# Mutating a nanobody against a DUF503 family protein

The target is a DUF503 family protein from a Deltaproteobacteria bacterium, possibly one domain of it.

Target sequence: MWVAAGKIILDFYGNQNIKEKRHQMAALLADVHKEFNASAVEVADFDDLERCVIGLALAAGTEQGARSAMKRLLEHIDSNAFARVMVEDTDVFGYD

Starting nanobody (VHH, 112 residues): EVQLVESGGGLVQAGGSLRLSCVASGITISTRPLAWYRQPPGNERDWVATINGKLTAYADSVKGRFTVSRDNAKNTLYLQMNSLEPEDTATYYCWDGRNRIWGQGTLVTVSS

Predicted structure:
């Protein structure tokens, strides 16, 4: 079994209040859960209007499967988030 | 030069519908998030809706009544407003956060 994990930092384009960010994040995280069967959670910068830190995790049967799924997930976020992806820090772990 | 021009505002009865347009020039709307905001008389500008890629997000006050969309061929952002209420009365603006550019706004007045 293999696990892909990642941390990404998003930079939002000119949000005017925290409720806007909350709704945008809720839409993105729900979409990730639905489309990728992945864990996706906000982990830091909850009160920052322009920045969000997201933790990601998914499991796969093979190393290449984990790497490929994480790559697709990151590409999806980059194309559909209401924000620019600033930092991606990912790794893949094997478990017996 | 980047410009955003809103249109379609007017006077409408409560329960009625309007469609707002925001025509963009100097940018390609399919490459960035775009948003609608509104400013009620005597109040601050409030977020209404944002669209990027396949995703949309809405303020609670408009969810289920308003739909944001775009036509990439016309480089135009739309806001379909249904079941309008007097509290929806405001000047509506489109917003490009990447360039930090507002349109000039279009006034919507909802009468009871």

Numbering is sequential along each chain, with no antibody scheme. The target site has two helical stretches, Glu20 to Asp31 and His76 to Asn80, plus loop residues around Tyr13 and Phe82. The nanobody meets it with CDR2, parts of CDR1 and CDR3, and some framework.

All structures and effects here are computed predictions of the interface, with nothing measured. Each round mutates the working design, the best so far, and is compared with it.

## Round 1: G97Q/R98L

In the binder's CDR3, Gly97 grazes target Tyr13 and Arg98 packs against it. The variant is predicted to bind worse. Gln97 packs on Tyr13 and hydrogen-bonds to its backbone, and binder Arg100 also reaches it. However, Leu98 only brushes target Arg84, and binder Pro33 loses Tyr13. The new contacts apparently don't repay the old ones.

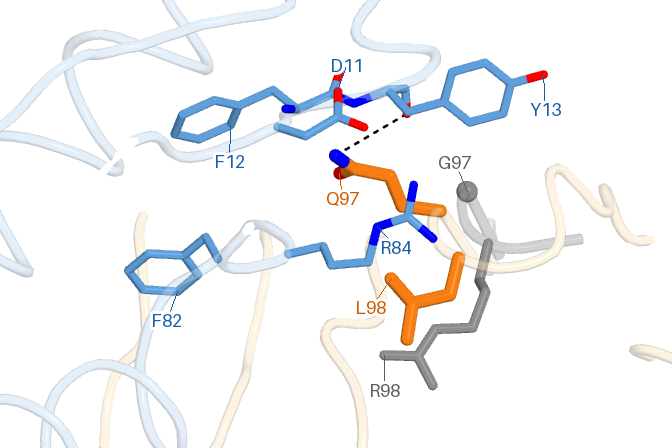
G97Q/R98L near target Tyr13, Phe82 and Arg84, with old side chains gray, new ones orange and target residues blue. Only one of the repeated predictions is pictured each time, with dashes for its possible hydrogen bonds; the description keeps to bonds found in a majority of the models.

## Round 2: N52L/A57M

In CDR2, Asn52 hydrogen-bonds to the backbone of target Ala81 and packs on Phe82, while Ala57 rests on target Gln24 and Phe82. Predicted affinity falls sharply, and no reliable binding pose emerges. Leucine's side chain cannot make that hydrogen bond, and methionine may be too long for alanine's space.

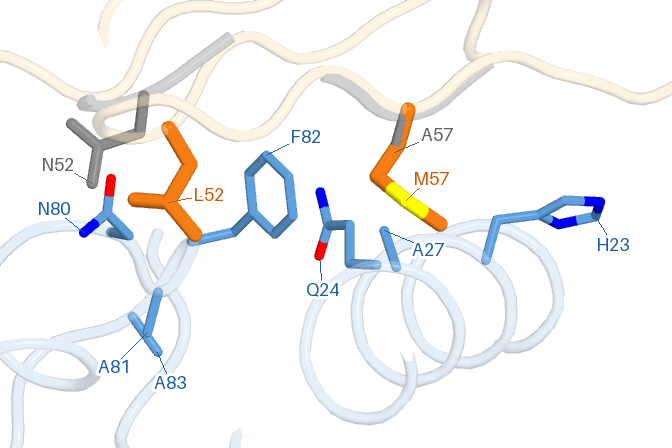
N52L/A57M overlaid on the earlier pose, beside target Gln24, Ala81 and Phe82.

## Round 3: T50L/N52E

Thr50 in CDR2 hydrogen-bonds to target Gln24 and packs on Phe82. It changes together with Asn52, the partner of target Ala81. Predicted affinity is much lower, and the nanobody cannot be placed with confidence. Leucine lacks threonine's hydroxyl, and glutamate cannot donate a hydrogen bond to a backbone carbonyl, so both polar links are probably lost.

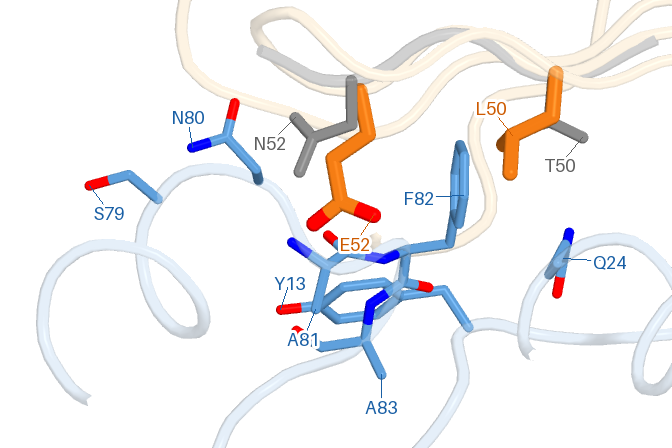
T50L/N52E superimposed on the earlier pose, with target Gln24, Ala81 and Phe82.

## Round 4: T50S/N52Y

The same binder pair, which holds target Gln24, Ala81 and Phe82, now becomes serine and tyrosine. This version is predicted to bind far worse. Ser50 keeps threonine's contacts, and Tyr52 packs on target Asn80 and Phe82 without the Ala81 hydrogen bond. Binder Pro33 and Ala57 both lose Phe82, suggesting disturbed packing around that ring.

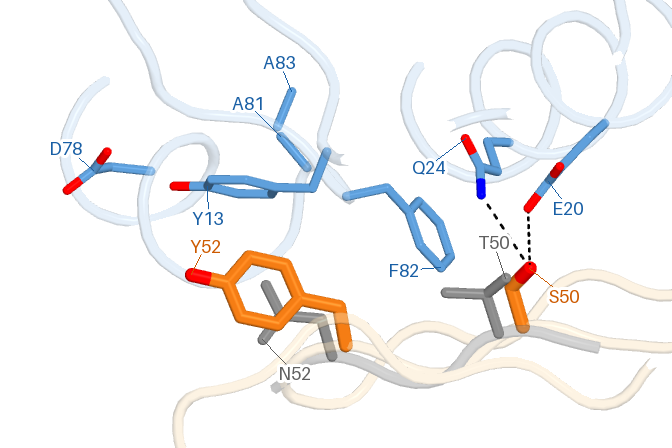
T50S/N52Y with target Gln24, Ala81 and Phe82.

## Round 5: I51V/N52L

Ile51 in CDR2 has only a glancing contact with target Phe82, and its neighbor Asn52 bonds to the target's Ala81 backbone. Predicted affinity drops steeply, leaving no dependable pose. Leu52 has now fared badly with two different partners, which points toward the missing hydrogen-bond donor without proving it responsible.

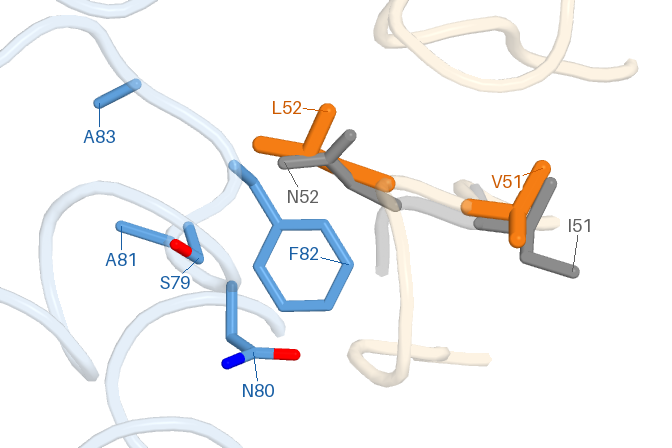
I51V/N52L laid over the earlier pose, near target Asn80, Ala81 and Phe82.

## Round 6: P33V/N52R

Pro33 in CDR1 packs on target Tyr13 and Phe82, and Asn52 contacts target Ala81 and Phe82. Predicted affinity rises, making this the working design.

Val33 keeps both aromatic contacts, though binder Arg98 loosens from Tyr13. Arg52 hydrogen-bonds to the backbone of target Asp78, Ser79, Ala81 and Ala83, and packs along Ser79 to Phe82. Helix C-termini expose carbonyls and favor positive charge, so arginine plausibly caps this one. Neither mutation is tested alone, so the credit is shared.

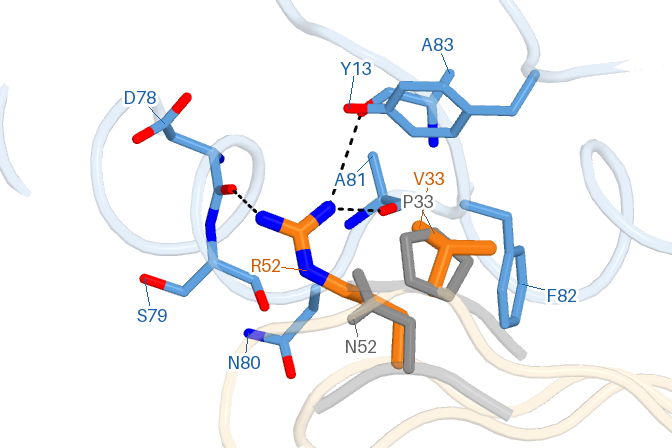
P33V/N52R with target Tyr13 and the stretch from Asp78 to Ala83.

## Round 7: K54L/L55V

In CDR2, the Lys54 backbone hydrogen-bonds to target Asn80, and Leu55 nestles among target Leu28, Asp31, Asn80 and Phe82. The mutant is predicted to bind much worse, and its placement is uncertain. Valine may be too short to fill the space between the helices, although losing the lysine could also matter.

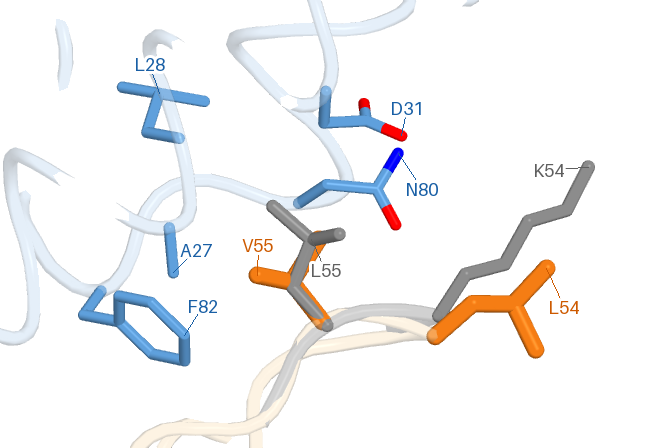
K54L/L55V overlaid on the earlier pose, with target Leu28, Asp31, Asn80 and Phe82.

## Round 8: R52K/R98H

Binder Arg52 bonds to the backbone at the target's helix end, while Arg98 in CDR3 now just skims target Tyr13. Predicted affinity is essentially unchanged, so the working design stays. Lys52 keeps the packing and the bonds to target Asp78 and Ala81, and His98 packs on Tyr13. Another long, positive donor seems workable at 52, though His98 could be masking a cost.

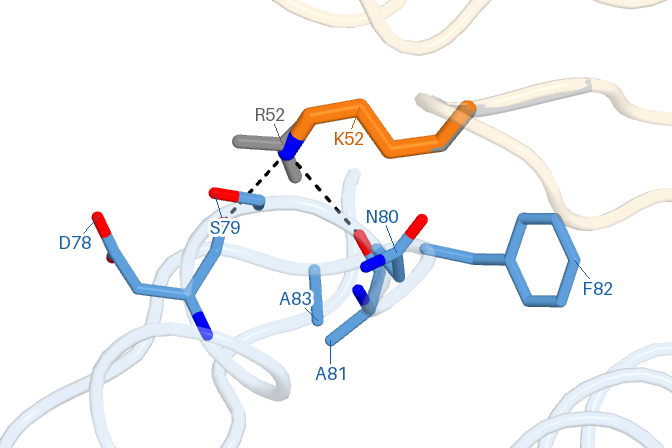
R52K beside target Asp78 through Ala83.

## Round 9: L55E/Y58D

These CDR2 mutations replace Leu55, seated against target Leu28, Asp31, Asn80 and Phe82, and Tyr58, which grazes target His23. Predicted affinity is far lower, with no trustworthy pose. Glutamate would bring negative charge into a partly hydrophobic spot beside target Asp31, a likely penalty. The share due to Asp58 is unknown.

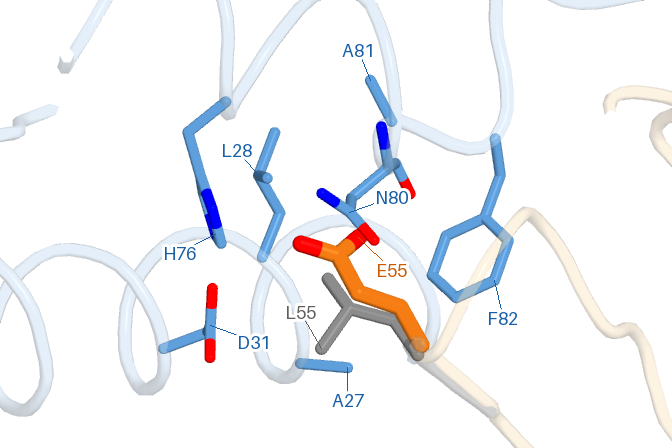
L55E superimposed on the earlier pose, among target Leu28, Asp31, Asn80 and Phe82.

## Round 10: G53Y/L55I

Gly53 in CDR2 lightly touches target Ser79 and Asn80, close to where Leu55 meets target Leu28 and Phe82. The pair is predicted to bind far worse. Tyr53 packs on Ser79, and Ile55 trades Leu28 for target Ala27. Binder Arg52 stops packing on target Ala81, and the Lys54 backbone loses its bond to Asn80. The loop probably sits less snugly.

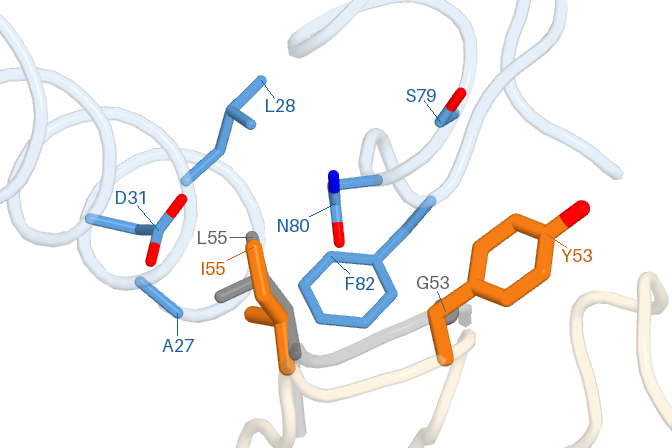
G53Y/L55I with target Ala27, Leu28, Ser79 and Asn80.

## Round 11: L55Y/W95M

Binder Leu55 lies between target Leu28, Asp31, Asn80 and Phe82, while Trp95 in CDR3 brushes target Gly14. Predicted affinity falls a long way, and the model finds no convincing pose. Tyrosine may be too bulky for leucine's seat, and removing the tryptophan could unsettle the nanobody's own packing.

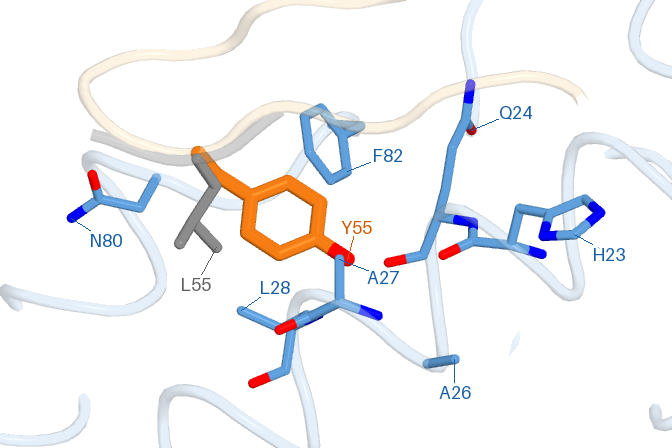
L55Y laid over the earlier pose, near target Ala27, Leu28, Asn80 and Phe82.

## Round 12: V33L/A57E

Binder Val33 contacts target Tyr13 and Phe82, and Ala57 contacts target Gln24 and Phe82. This combination is predicted to bind much worse and has no reliable pose. Both side chains grow beside Phe82, and one gains a charge, so crowding or poor solvation could be responsible.

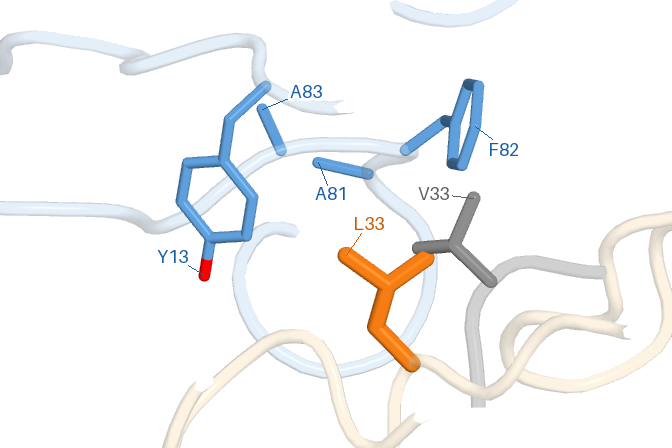
V33L with target Tyr13, Ala81, Phe82 and Ala83.

## Round 13: R32N/R98N

Arg32 in CDR1 has no consistent target contact, and Arg98 in CDR3 only grazes target Tyr13. Predicted affinity is higher, and both mutations join the working design. Asn32 still makes no lasting contact, while Asn98 packs on Tyr13. A compact amide may settle more easily against the ring. Yet His98 also packed there without a net gain, so the contacts explain this only partly.

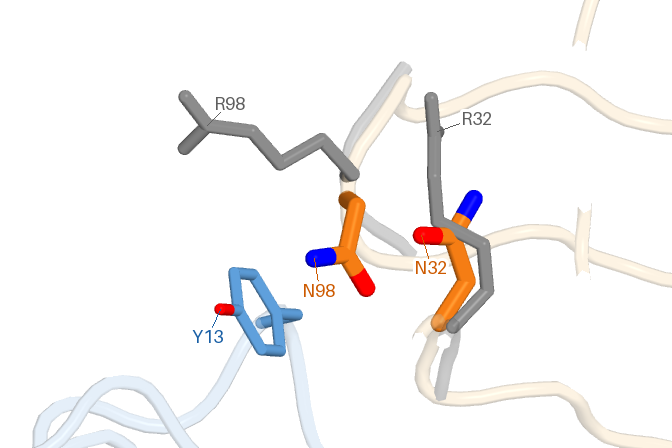
R32N/R98N with target Tyr13.

## Round 14: T50Y/Y58L

In CDR2, Thr50 bonds to target Gln24 and packs on Phe82, while Tyr58 skims target His23. The variant is predicted to bind worse. Leu58 remains peripheral. Tyr50 packs on Gln24 and Phe82 but hydrogen-bonds to target Glu20 instead. Binder Tyr37, Arg52 and Ala57 lose packing on target Gln16, Ala81 and Gln24, respectively, as if the larger ring pushes its neighbors away.

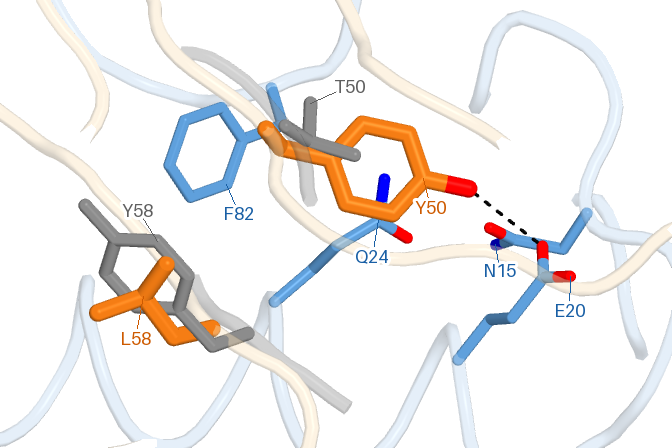
T50Y/Y58L near target Glu20, Gln24 and Phe82.

## Round 15: G53H/A59P

Gly53 sits lightly against target Ser79 and Asn80, and Ala59, also in CDR2, has no regular target contact. Predicted affinity falls. His53 packs on Ser79 and bonds to its backbone, and Pro59 grazes target His23. As in round 10, binder Arg52 loses its Ala81 packing and Lys54 its Asn80 bond. Framework Asp60 also loses its bond to His23, perhaps because the adjacent proline constrains the backbone.

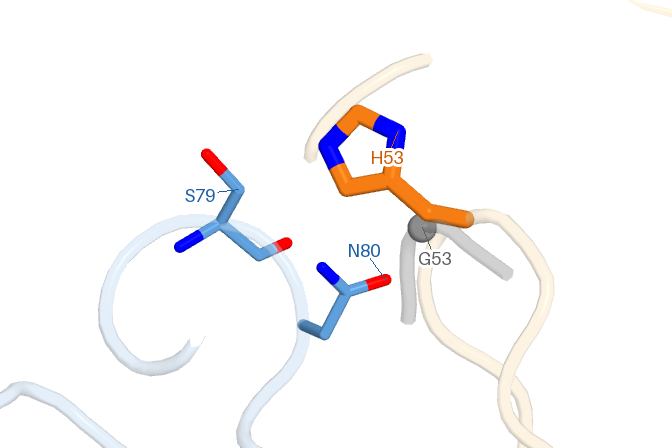
G53H beside target Ser79 and Asn80.

## Round 16: V33I/G53R

Binder Val33 packs on target Tyr13 and Phe82, and Gly53 borders target Ser79 and Asn80. Predicted affinity is much lower. Ile33 adds target Ala83, and Arg53 packs on Ser79 and bonds to its backbone. However, the same Arg52 and Lys54 contacts disappear, and binder Asn98 leaves Tyr13. A side chain at 53 seems to gain Ser79 at its neighbors' expense.

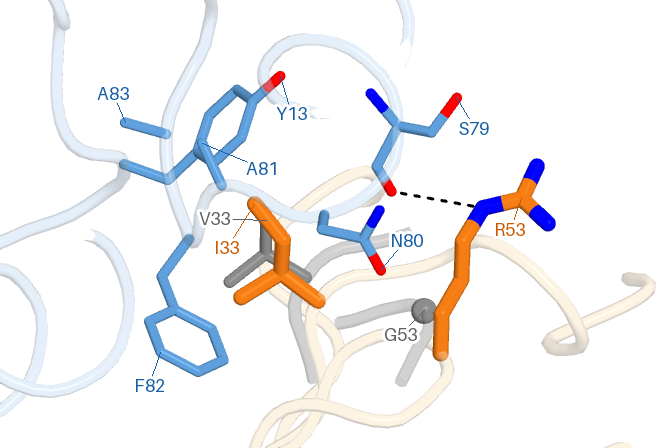
V33I/G53R with target Tyr13, Ser79, Asn80, Phe82 and Ala83.

## Round 17: V33Y/T50Q

Binder Val33 and Thr50 both touch target Phe82, with the valine also on Tyr13 and the threonine bonded to Gln24. The result is predicted to bind far worse, with no well-defined pose. Glutamine can still hydrogen-bond, so the likelier problem is too much bulk around Phe82.

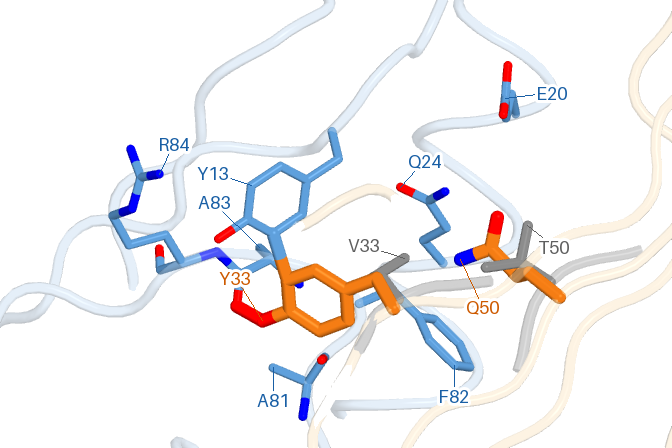
V33Y/T50Q overlaid near target Tyr13, Gln24 and Phe82.

## Round 18: L55F/N98L

Leu55 in CDR2 packs on target Leu28, Asp31, Asn80 and Phe82, and Asn98 in CDR3 packs on target Tyr13. Predicted affinity drops heavily. Leu98 keeps Tyr13, while Phe55 exchanges Leu28 for target Ala81.

Binder Asp46 gains a salt bridge to target Lys19, and Arg52 and Trp95 gain bonds to the backbone of target Phe82 and Gly14, respectively. But Val33 and Thr50 come off Phe82, and Arg52 loses its bond to target Asp78. The new polar contacts apparently cannot offset the disrupted center.

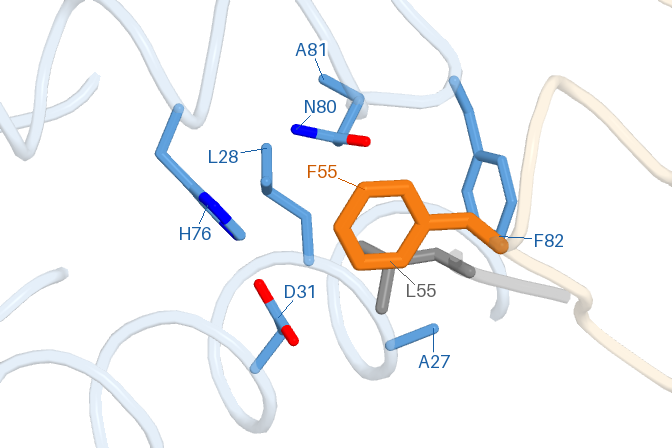
L55F among target Leu28, Asp31, Asn80, Ala81 and Phe82.

## Round 19: G53L/L55I

Binder Gly53 skims target Ser79 and Asn80, while Leu55 reaches target Leu28, Asp31, Asn80 and Phe82. This design is predicted to bind much worse. Leu53 packs on Ser79, and Ile55 again swaps Leu28 for target Ala27. Binder Arg52 loses its Ala81 packing and Lys54 its Asn80 bond. Those losses accompany every replacement of Gly53, suggesting that the loop needs glycine's small size or backbone freedom.

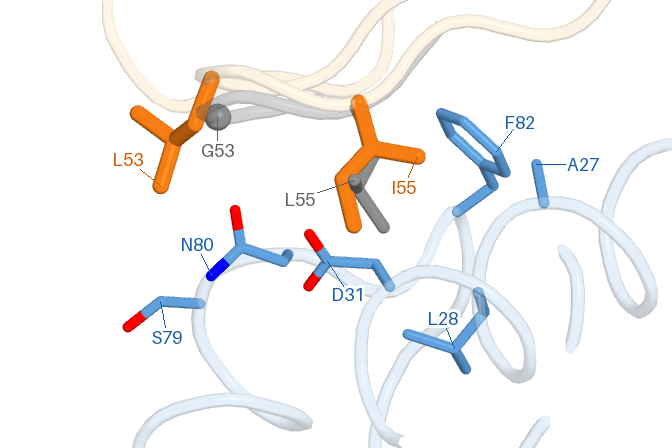
G53L/L55I with target Ala27, Leu28, Ser79 and Asn80.

## The final design

The best design overall carries R32N/P33V/N52R/R98N, from rounds 6 and 13. It is predicted to bind far better than the starting nanobody, and its interface is modelled with confidence.

Final sequence: EVQLVESGGGLVQAGGSLRLSCVASGITISTNVLAWYRQPPGNERDWVATIRGKLTAYADSVKGRFTVSRDNAKNTLYLQMNSLEPEDTATYYCWDGNNRIWGQGTLVTVSS

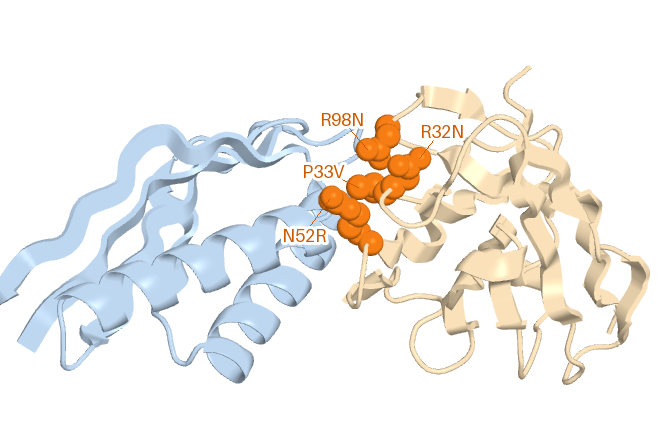
The final complex, with the target pale blue, the nanobody pale orange and side chains that differ from the start as orange spheres.

## What this target wants from a binder

The predictions favor a close fit around target Phe82, supplied by binder Val33, Thr50, Arg52, Leu55 and Ala57. They favor modest side chains at 33, 50 and 57, with a hydroxyl at 50 for target Gln24. Position 52 appears to want a long, positive donor, arginine or possibly lysine, for the backbone around target Asp78 to Ala81. Glycine at 53 goes with the Lys54 backbone bond to target Asn80, and leucine at 55 reaches target Leu28 where isoleucine and phenylalanine do not.

Around this center, framework Tyr37, Trp47 and Asp60 hold target Gln16, Glu20 and His23. In CDR3, Trp95 and Asn98 pack on target Tyr13, and Arg100 bonds to its backbone.

The predictions argue against extra bulk around Phe82, hydrophobic or acidic residues at 52, acids at 55 or 57, and replacing Gly53 or Leu55. Because the mutations came in pairs, these preferences are inferences. Repeatedly, though, predicted affinity is lower when a new contact comes at the cost of established ones.